The binder covered a surface of a bacterial DUF5615 domain-containing protein where a helix and the loop after it lay beside a strand and the end of another helix. This patch mixed hydrophobic side chains with charged and polar ones. The binder was a nanobody of 121 residues, with three variable loops (CDR1, CDR2 and CDR3) on a supporting framework.

Target sequence: MAGAPDAEVYQTALGKEAVLVTTDRGFGDVRSYPPSSHHGIIVLNVSPDPGQVRAVHRTLTMMLQTETSFAGTLFIVDGKKYRKRKQP

Starting binder sequence: QVQLVESGGALVQPGGSLRLSCAASGFTSGFLVSRWYRQAPGKEREWVAGISSTYGDTKYEDSVKGRFTISRDDARNTVYLQMNSLKPEDTAVYYCAKASLSRGFLNPNYWGQGTQVTVSS

Structure prediction before any mutation:
């Protein structure tokens, strides 16, 4: 799916009933990708710095230690913390 | 394909110890994280502990901190939960769960069948 238009990536995730994990911050737009419409999106908020890439990946694995319910939820992960957003 | 098998559950007295094992088999890539859950009769399944595969970071639910230790043996593809100072409220079926990531999609829930831990005098 690398290089596919965002709409195609999103529809693939919906068709698979899968949690999408992406560095494309556009998927954090709740108007375009309402949380109530998907099975989970995790946006990795990564700068080009190699240390930041490792820090974000580590935060992701820390999040995954406790979070197991992703449907209807947008997660934003950076090098120090994550936040989540559910919509009614 | 991927199978998780928990073992080690038993009946023990309060203050006792048990070690649970979660053996993984099947054709699969490495896992991102492994987790233990428990479910007491009439209650919802609750998270107990987690460990990351790459970094070895551990995290614990507050009521088990200092008493339970999650660890792994990569050579045996097995995750453990060492449970010390067991209390009656630790009585539950304990489940192992694993998550993996493939091509930008997360497979968050491979589950085992569970193993019964009973703490009773």
């Amino acid at each position: 799916m690398a290089g596919a238009p965002d709409a195609e990536v999103y529809q693939t995730a919906l068709g698979k009933e899968a949690v999408l994990v992406t560095t494309d911050r556009g998927f954090g737009d709740v108007r375009s990708y309402p949380p109530s419409s998907h099975h989970g999106i995790i946006v990795l908020n990564v700068s080009p710095d190699p240390g930041q890439v490792r820090a974000v990946h580590r935060t992701l694995t820390m999040m995954l230690q406790t979070e197991t319910s992703f449907a209807g939820t947008l997660f934003i992960v950076d090098g120090k913390k994550y936040r989540k957003r559910k919509q009614p | 394909q991927v199978q998780l098998v928990e073992s080690g559950g038993a009946l023990v007295q309060p203050g006792g110890s048990l070690r649970l094992s979660c053996a993984a088999s099947g054709f699969t890539s490495g896992f991102l994280v492994s987790r233990w859950y428990r479910q007491a009769p009439g209650k919802e399944r609750e998270w107990v502990a987690g460990i990351s595969s790459t970094y070895g970071d551990t995290k614990y639910e507050d009521s088990v901190k200092g008493r339970f230790t999650i660890s792994r043996d990569d050579a045996r593809n097995t995750v453990y939960l060492q449970m010390n100072s067991l209390k009656p409220e630790d009585t539950a079926v304990y489940y192992c769960a694993k998550a993996s990531l493939s091509r930008g999609f997360l497979n968050p829930n491979y589950w085992g069948q569970g193993t019964q831990v009973t703490v009773s005098s």

All structures here, and all gains, losses and ties in binding, were computed rather than measured. A script chose the swaps, and each mutant was made from, and ranked against, the best design so far, initially the starting binder. Swaps were always in the binder, and numbering runs sequentially along each chain, not by an antibody scheme.

## Mutant 1: R35→M

R35→M was predicted to be a strongly affinity-reducing change. In CDR1, the arginine had hydrogen-bonded to the backbone of target L64 and E67 and rested against Q65 and T68. The mutant could not be placed reliably on the target. Methionine is long and flexible too, but its side chain cannot donate hydrogen bonds, which probably mattered at this helix end.

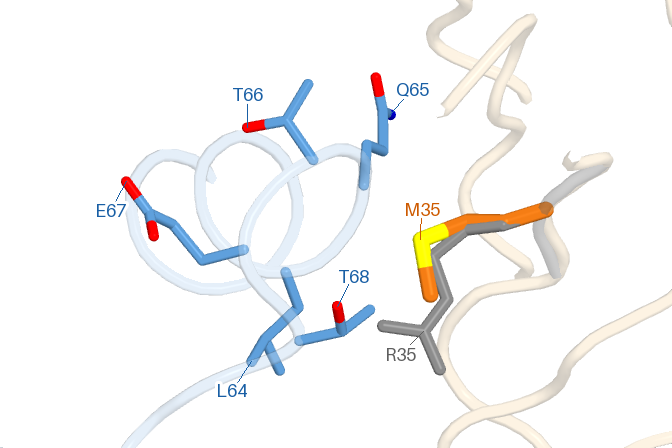
R35→M laid onto the earlier design's pose, with the old side chain gray, the new one orange and target L64 through T68 blue. The close-ups each come from a single predicted structure, whose polar contacts are dashed; a bond that most other predictions lack is treated as absent in the text.

## Mutant 2: D57→Y and N109→T

D57→Y with N109→T weakened predicted binding. D57 in CDR2 had formed a salt bridge with target R58, touched M62 and made a backbone hydrogen bond to Q65, whereas N109 in CDR3 had only grazed target T68. No dependable binding geometry emerged. Losing the charge pair was a plausible cause, although the swaps were not separated.

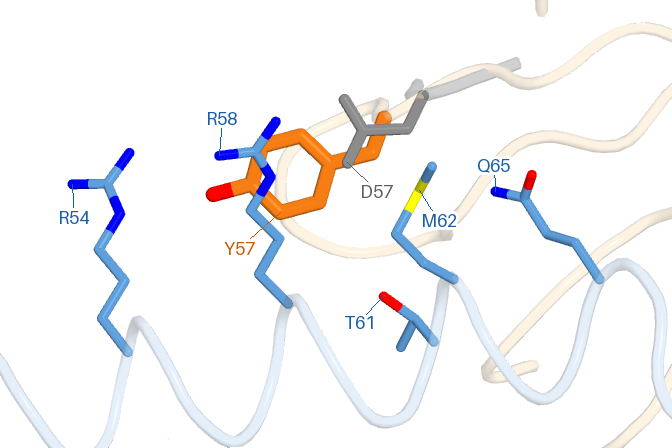
D57→Y beside target R58, M62 and Q65.

## Mutant 3: V33→L and F105→G

With V33→L and F105→G, the modelled grip on the target loosened greatly. V33 in CDR1 had sat against target T61 and L64, while F105 in CDR3 had nestled among target T12, A13, K16, A18 and L20. The mutant's placement was uncertain. Either crowding by the larger leucine or removal of the aromatic ring could have been responsible.

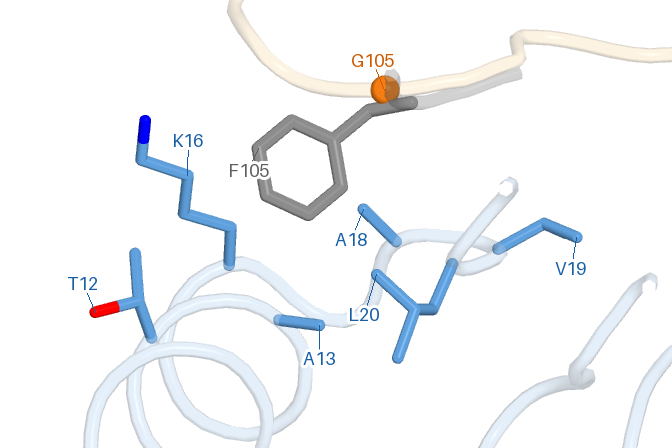
F105→G among target T12, A13, K16, A18 and L20.

## Mutant 4: G104→F and F105→Y

Adding G104→F and F105→Y made predicted binding little different, and neither was kept. Binder position 104 retained its main-chain hydrogen bond with target V21, a bond that needs no particular side chain. Tyrosine preserved most of the old ring's contacts, though not that with target T12. Binder R35, Y37 and P108 also lost interactions with target T68 and F70, apparently at little net cost.

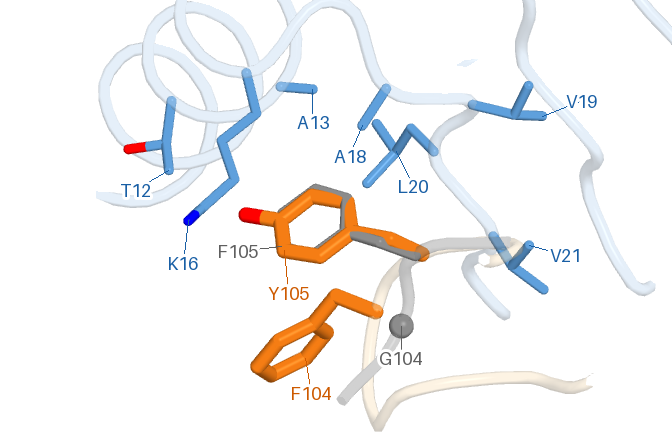
G104→F and F105→Y with target T12, A13, K16 and A18 through V21.

## Mutant 5: G104→S and L106→G

In silico, G104→S with L106→G lowered affinity sharply. These CDR3 positions had paired backbone to backbone with target V21 and V19, respectively, and the leucine had lain against target V19, L64 and F70. The new complex was too uncertain to interpret. Glycine may have left a hydrophobic gap and a floppier loop, but serine could have contributed too.

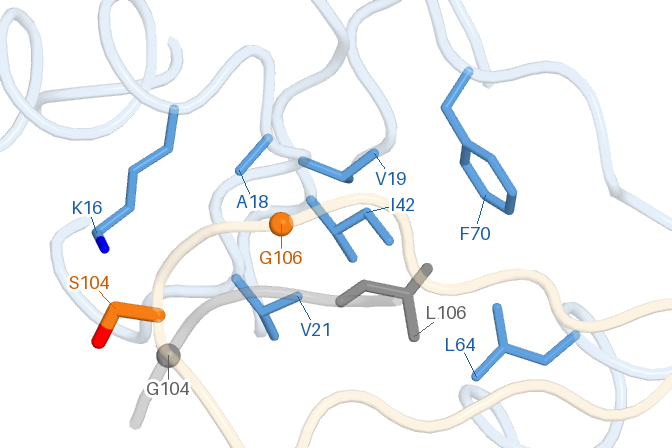
G104→S and L106→G laid onto the earlier design's pose, near target V19, V21, L64 and F70.

## Mutant 6: F105→G

On its own, F105→G was a strongly affinity-reducing change in the prediction, and left no well-defined complex. Removing the ring was thus enough to do the kind of damage seen in mutant 3, without V33→L. Since tyrosine had been tolerated in mutant 4, the target surface around A13, K16 and L20 seemed to favor a broad aromatic side chain.

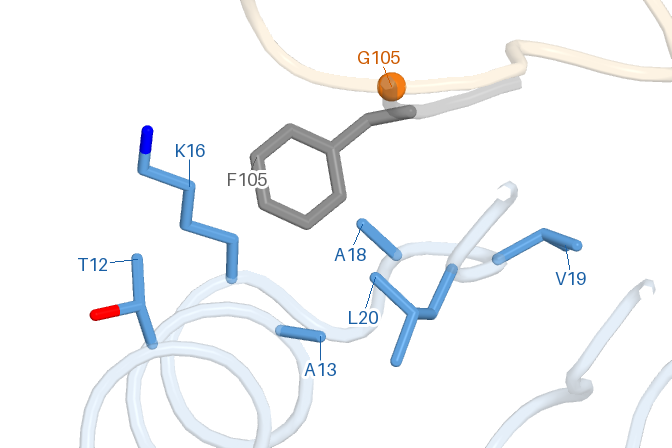
F105→G facing target T12, A13, K16 and A18 through L20.

## Mutant 7: R35→S

R35→S greatly weakened computed binding, and the binder found no convincing position. Serine can donate a hydrogen bond, but was probably too short to reach the backbone of target L64 and E67. Read alongside methionine, it suggested that this position needed both length and a hydrogen-bonding tip.

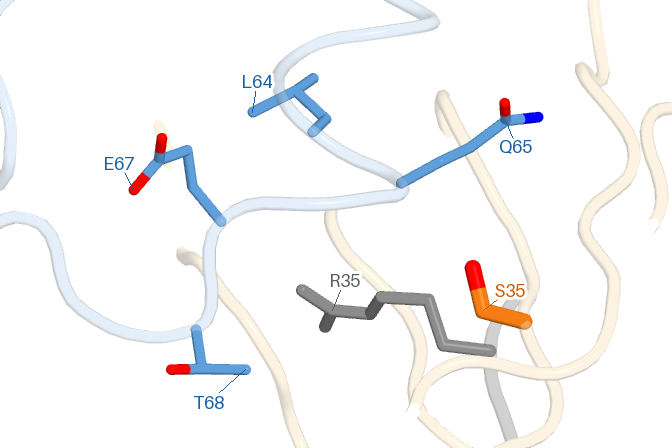
R35→S near target L64, Q65, E67 and T68.

## Mutant 8: T54→Y and F105→P

The predicted grip of the mutant carrying T54→Y and F105→P loosened drastically. T54 in CDR2 had only brushed target H57, whereas F105 had covered the patch around target A13 and L20. No trustworthy contacts could be read afterwards. Proline removes the aromatic ring and constrains the backbone, making it the likelier cause, though it was not tested alone.

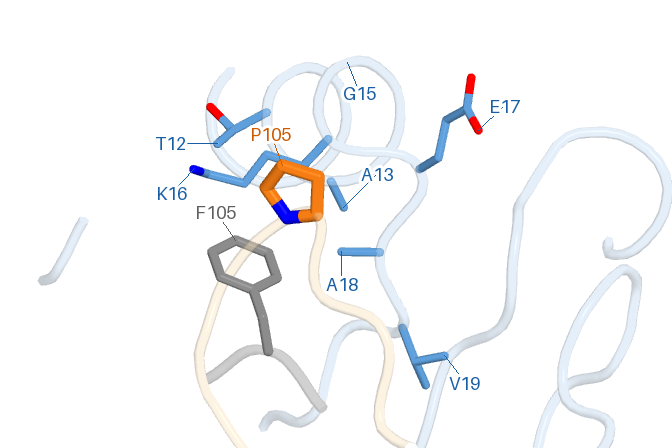
F105→P laid onto the earlier design's pose, beside target T12, A13, K16 and A18.

## Mutant 9: Y55→Q

Introducing Y55→Q made modelled binding far weaker. This CDR2 tyrosine had hydrogen-bonded to target H57 and lain along H57, R58 and T61 on the helix. With glutamine, the binding geometry was unresolved. An amide can still form hydrogen bonds, so the ring's flat surface or its reach was probably what went missing.

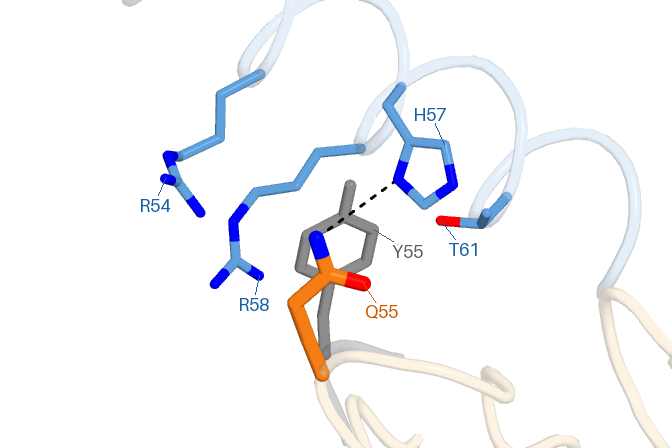
Y55→Q against target R54, H57, R58 and T61.

## Mutant 10: T54→E and A99→I

In silico, T54→E with A99→I raised affinity, and this mutant became the best design so far. Binder E54 formed a salt bridge with target R54, where threonine had merely skimmed H57. In CDR3, I99 just reached target L64, where alanine had made no lasting contact. Charge pairing or added hydrophobic bulk might have helped, but neither swap could be credited alone.

Elsewhere, binder L106 gained contact with target V21, and binder R103 came near the like-charged target K16. Binder R35, Y37 and P108 lost interactions with target T68 and F70.

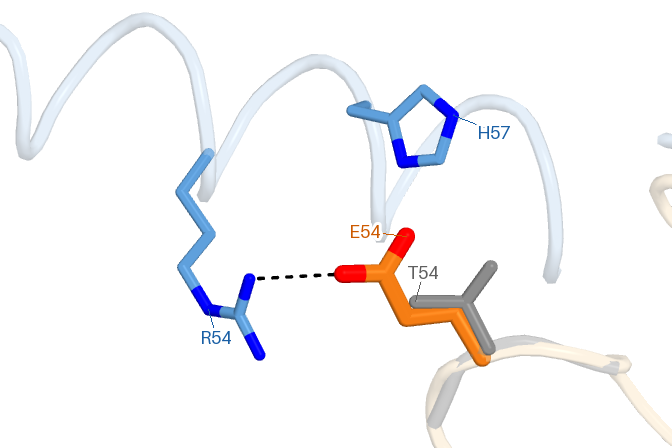
T54→E beside target R54 and H57.

## Mutant 11: Y55→R

Y55→R was computed to be a severely affinity-reducing change. The tyrosine had by now spread across target R54, H57, R58 and T61, still hydrogen-bonding to H57. Arginine gave no reliable complex. Repulsion from the target's arginines may have played a part, but neutral glutamine had also fared badly, pointing to loss of the ring as the shared cause.

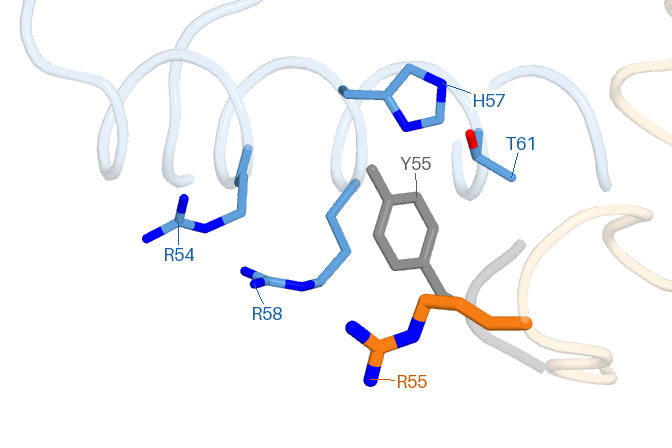
Y55→R among target R54, H57, R58 and T61.

## Mutant 12: D57→P

D57→P weakened predicted binding. Proline kept the contact with target M62 and the backbone hydrogen bond to Q65, but lost the salt bridge to R58. Binder E54 and Y55 also parted from target R54, and binder R35 lost its bond to target L64. As in mutant 2, the acidic group seemed useful, although these wider shifts could have shared the blame.

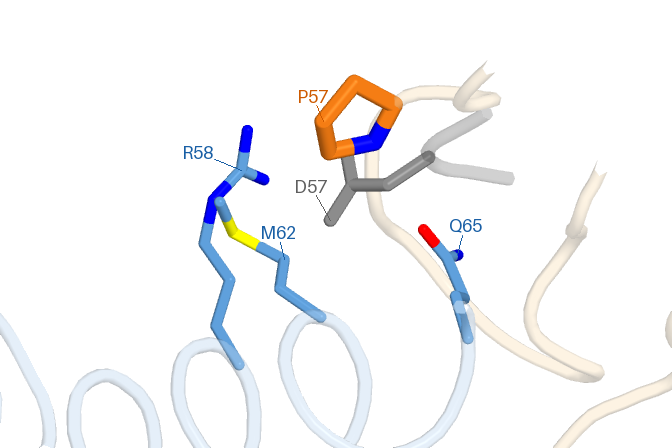
D57→P with target R58, M62 and Q65.

## Mutant 13: L106→E

The modelled grip of the L106→E mutant loosened greatly. The main-chain hydrogen bond with target V19 survived, but the leucine's packing against target V19, V21, L64 and F70 disappeared. Among the neighboring shifts, binder F105 lost target A18 and binder L101 reached target L64. A carboxylate is costly to take out of water, and this hydrophobic patch probably offered little in return.

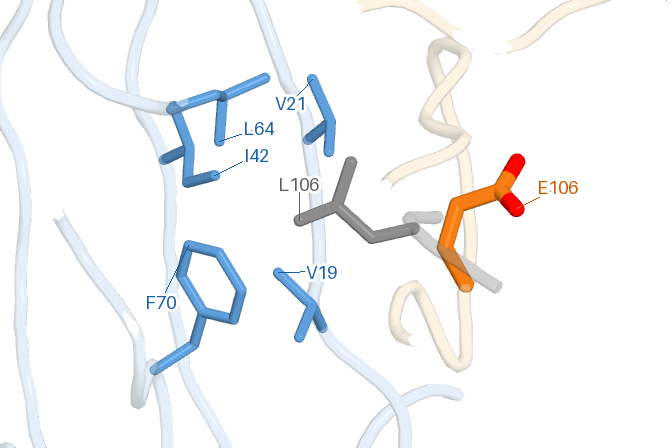
L106→E among target V19, V21, I42, L64 and F70.

## Mutant 14: S53→L

Adding S53→L made predicted binding tighter, and it joined T54→E and A99→I in the best design so far. Neither serine nor leucine at this CDR2 position touched the target consistently, so direct contacts did not explain the gain. Binder S52 acquired a hydrogen bond to target T61, while binder R103 moved away from target K16 and binder V33 lost contact with target Q65. A subtle repositioning of the loops was one possible reason.

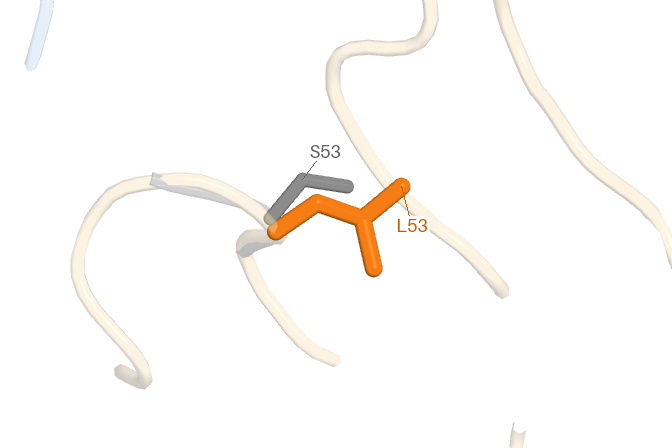
S53→L, with no target residue close enough to be drawn.

## Mutant 15: T58→L

In silico, T58→L did not appreciably alter affinity, and it was not carried forward. Both residues made only glancing contact with target Q65. At this peripheral CDR2 position, a more hydrophobic side chain apparently had little to bury itself against.

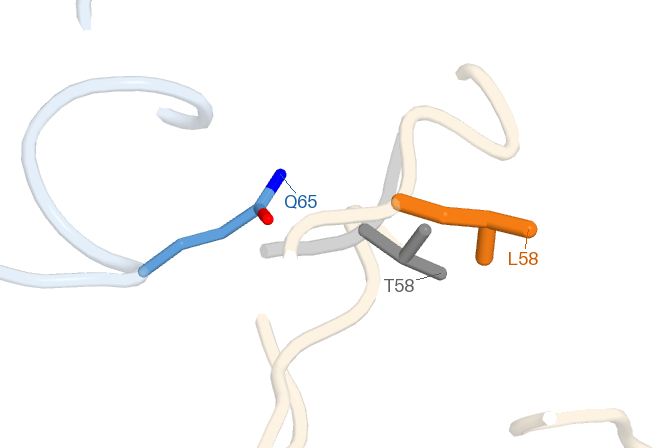
T58→L near target Q65.

## Mutant 16: G50→S and T58→E

G50→S with T58→E was predicted to be roughly affinity-neutral, and the pair was set aside. In CDR2, serine turned glycine's faint contact with target Q65 into packing and hydrogen bonding, while binder E58 stayed marginal. Binder V33 also regained Q65. However, framework W47 lost its hold on target Q65 and T66, and binder D57 left target M62, so gains and losses may have cancelled.

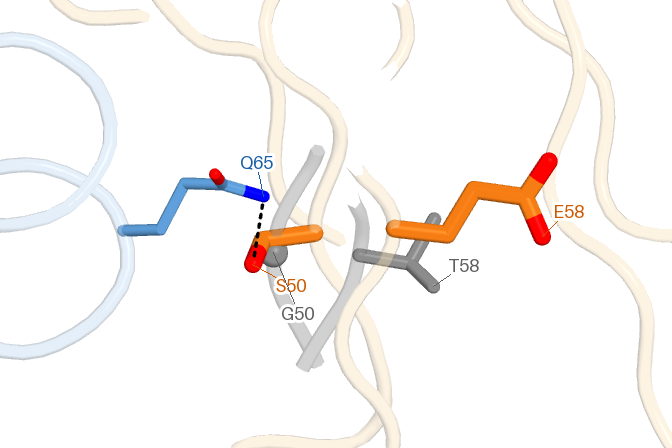
G50→S and T58→E around target Q65.

## Mutant 17: I51→V and E54→R

I51→V with E54→R left computed binding about unchanged, and neither was retained. Binder position 51 only grazed target Q65, before and after. In the best design so far, binder E54 no longer formed its salt bridge and just brushed target H57, as did the new arginine. Tolerance of this charge reversal argued against an essential role for the salt bridge seen in mutant 10.

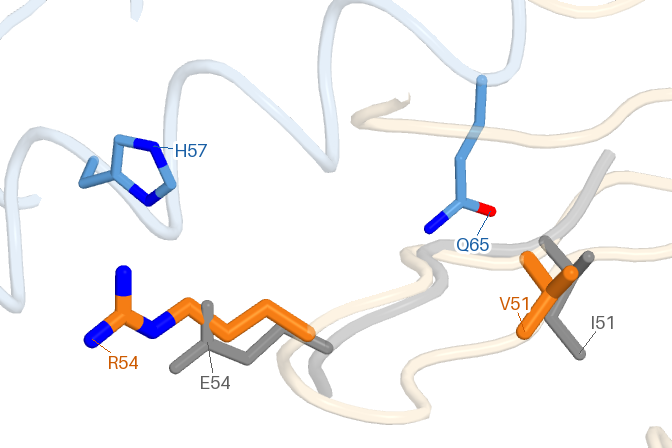
I51→V and E54→R with target H57 and Q65.

## Mutant 18: L106→W

With L106→W, the predicted grip loosened sharply. Tryptophan kept the backbone hydrogen bond with target V19 and still touched V21, I42, L64 and F70, but lost the leucine's packing against V19. That modest change hardly explained so large a drop, and the bulky, rigid ring may simply have fitted poorly. Together with the glycine and glutamate mutants, it suggested that size and shape mattered as well as hydrophobicity.

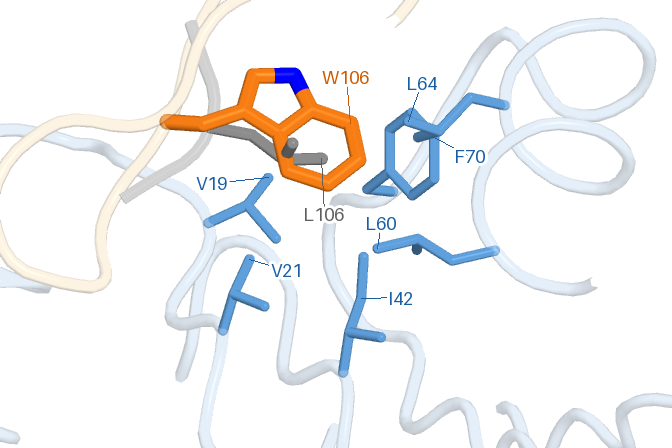
L106→W among target V19, V21, I42, L60, L64 and F70.

## The best design overall

Mutant 14, carrying S53→L, T54→E and A99→I, finished as the best design. It ranked far above the starting binder, and its interface was predicted with confidence.

Final binder sequence: QVQLVESGGALVQPGGSLRLSCAASGFTSGFLVSRWYRQAPGKEREWVAGISLEYGDTKYEDSVKGRFTISRDDARNTVYLQMNSLKPEDTAVYYCAKISLSRGFLNPNYWGQGTQVTVSS

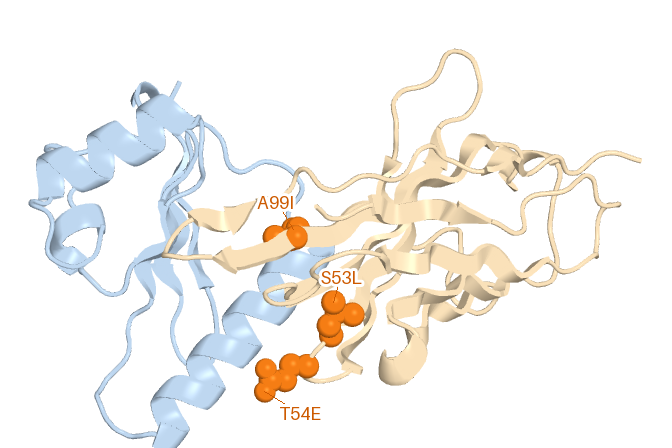
The whole final complex, with the target pale blue, the binder pale orange and the side chains changed by S53→L, T54→E and A99→I as orange spheres.

## What this target wants from a binder

Along the target's strand, the predictions favored a CDR3 whose backbone, at positions 104 and 106, paired with target V21 and V19. They favored an aromatic ring at binder 105, against target A13, K16, A18 and L20, and a medium-sized aliphatic side chain, leucine, at binder 106, among target V19, V21, I42, L64 and F70. Binder L32, V33 and I99 added hydrophobic cover around target L64 in the final model, though their separate contributions were not established.

Along the helix, the predictions favored arginine at binder 35 to reach the target backbone near E67, tyrosine at binder 55 to lie across target H57, and aspartate at binder 57 to pair with target R58. Leucine at binder 53 helped, apparently indirectly, while binder positions 50, 51, 54, 58 and 104 each accepted some variation.

The predictions argued against stripping the rings from binder 55 or 105, removing the long hydrogen-bond donor at 35 or the acid at 57, and putting a charged, very bulky or probably very small residue at 106. The better-ranked designs kept all of these anchors and differed at positions that had begun with little or no contact with the target.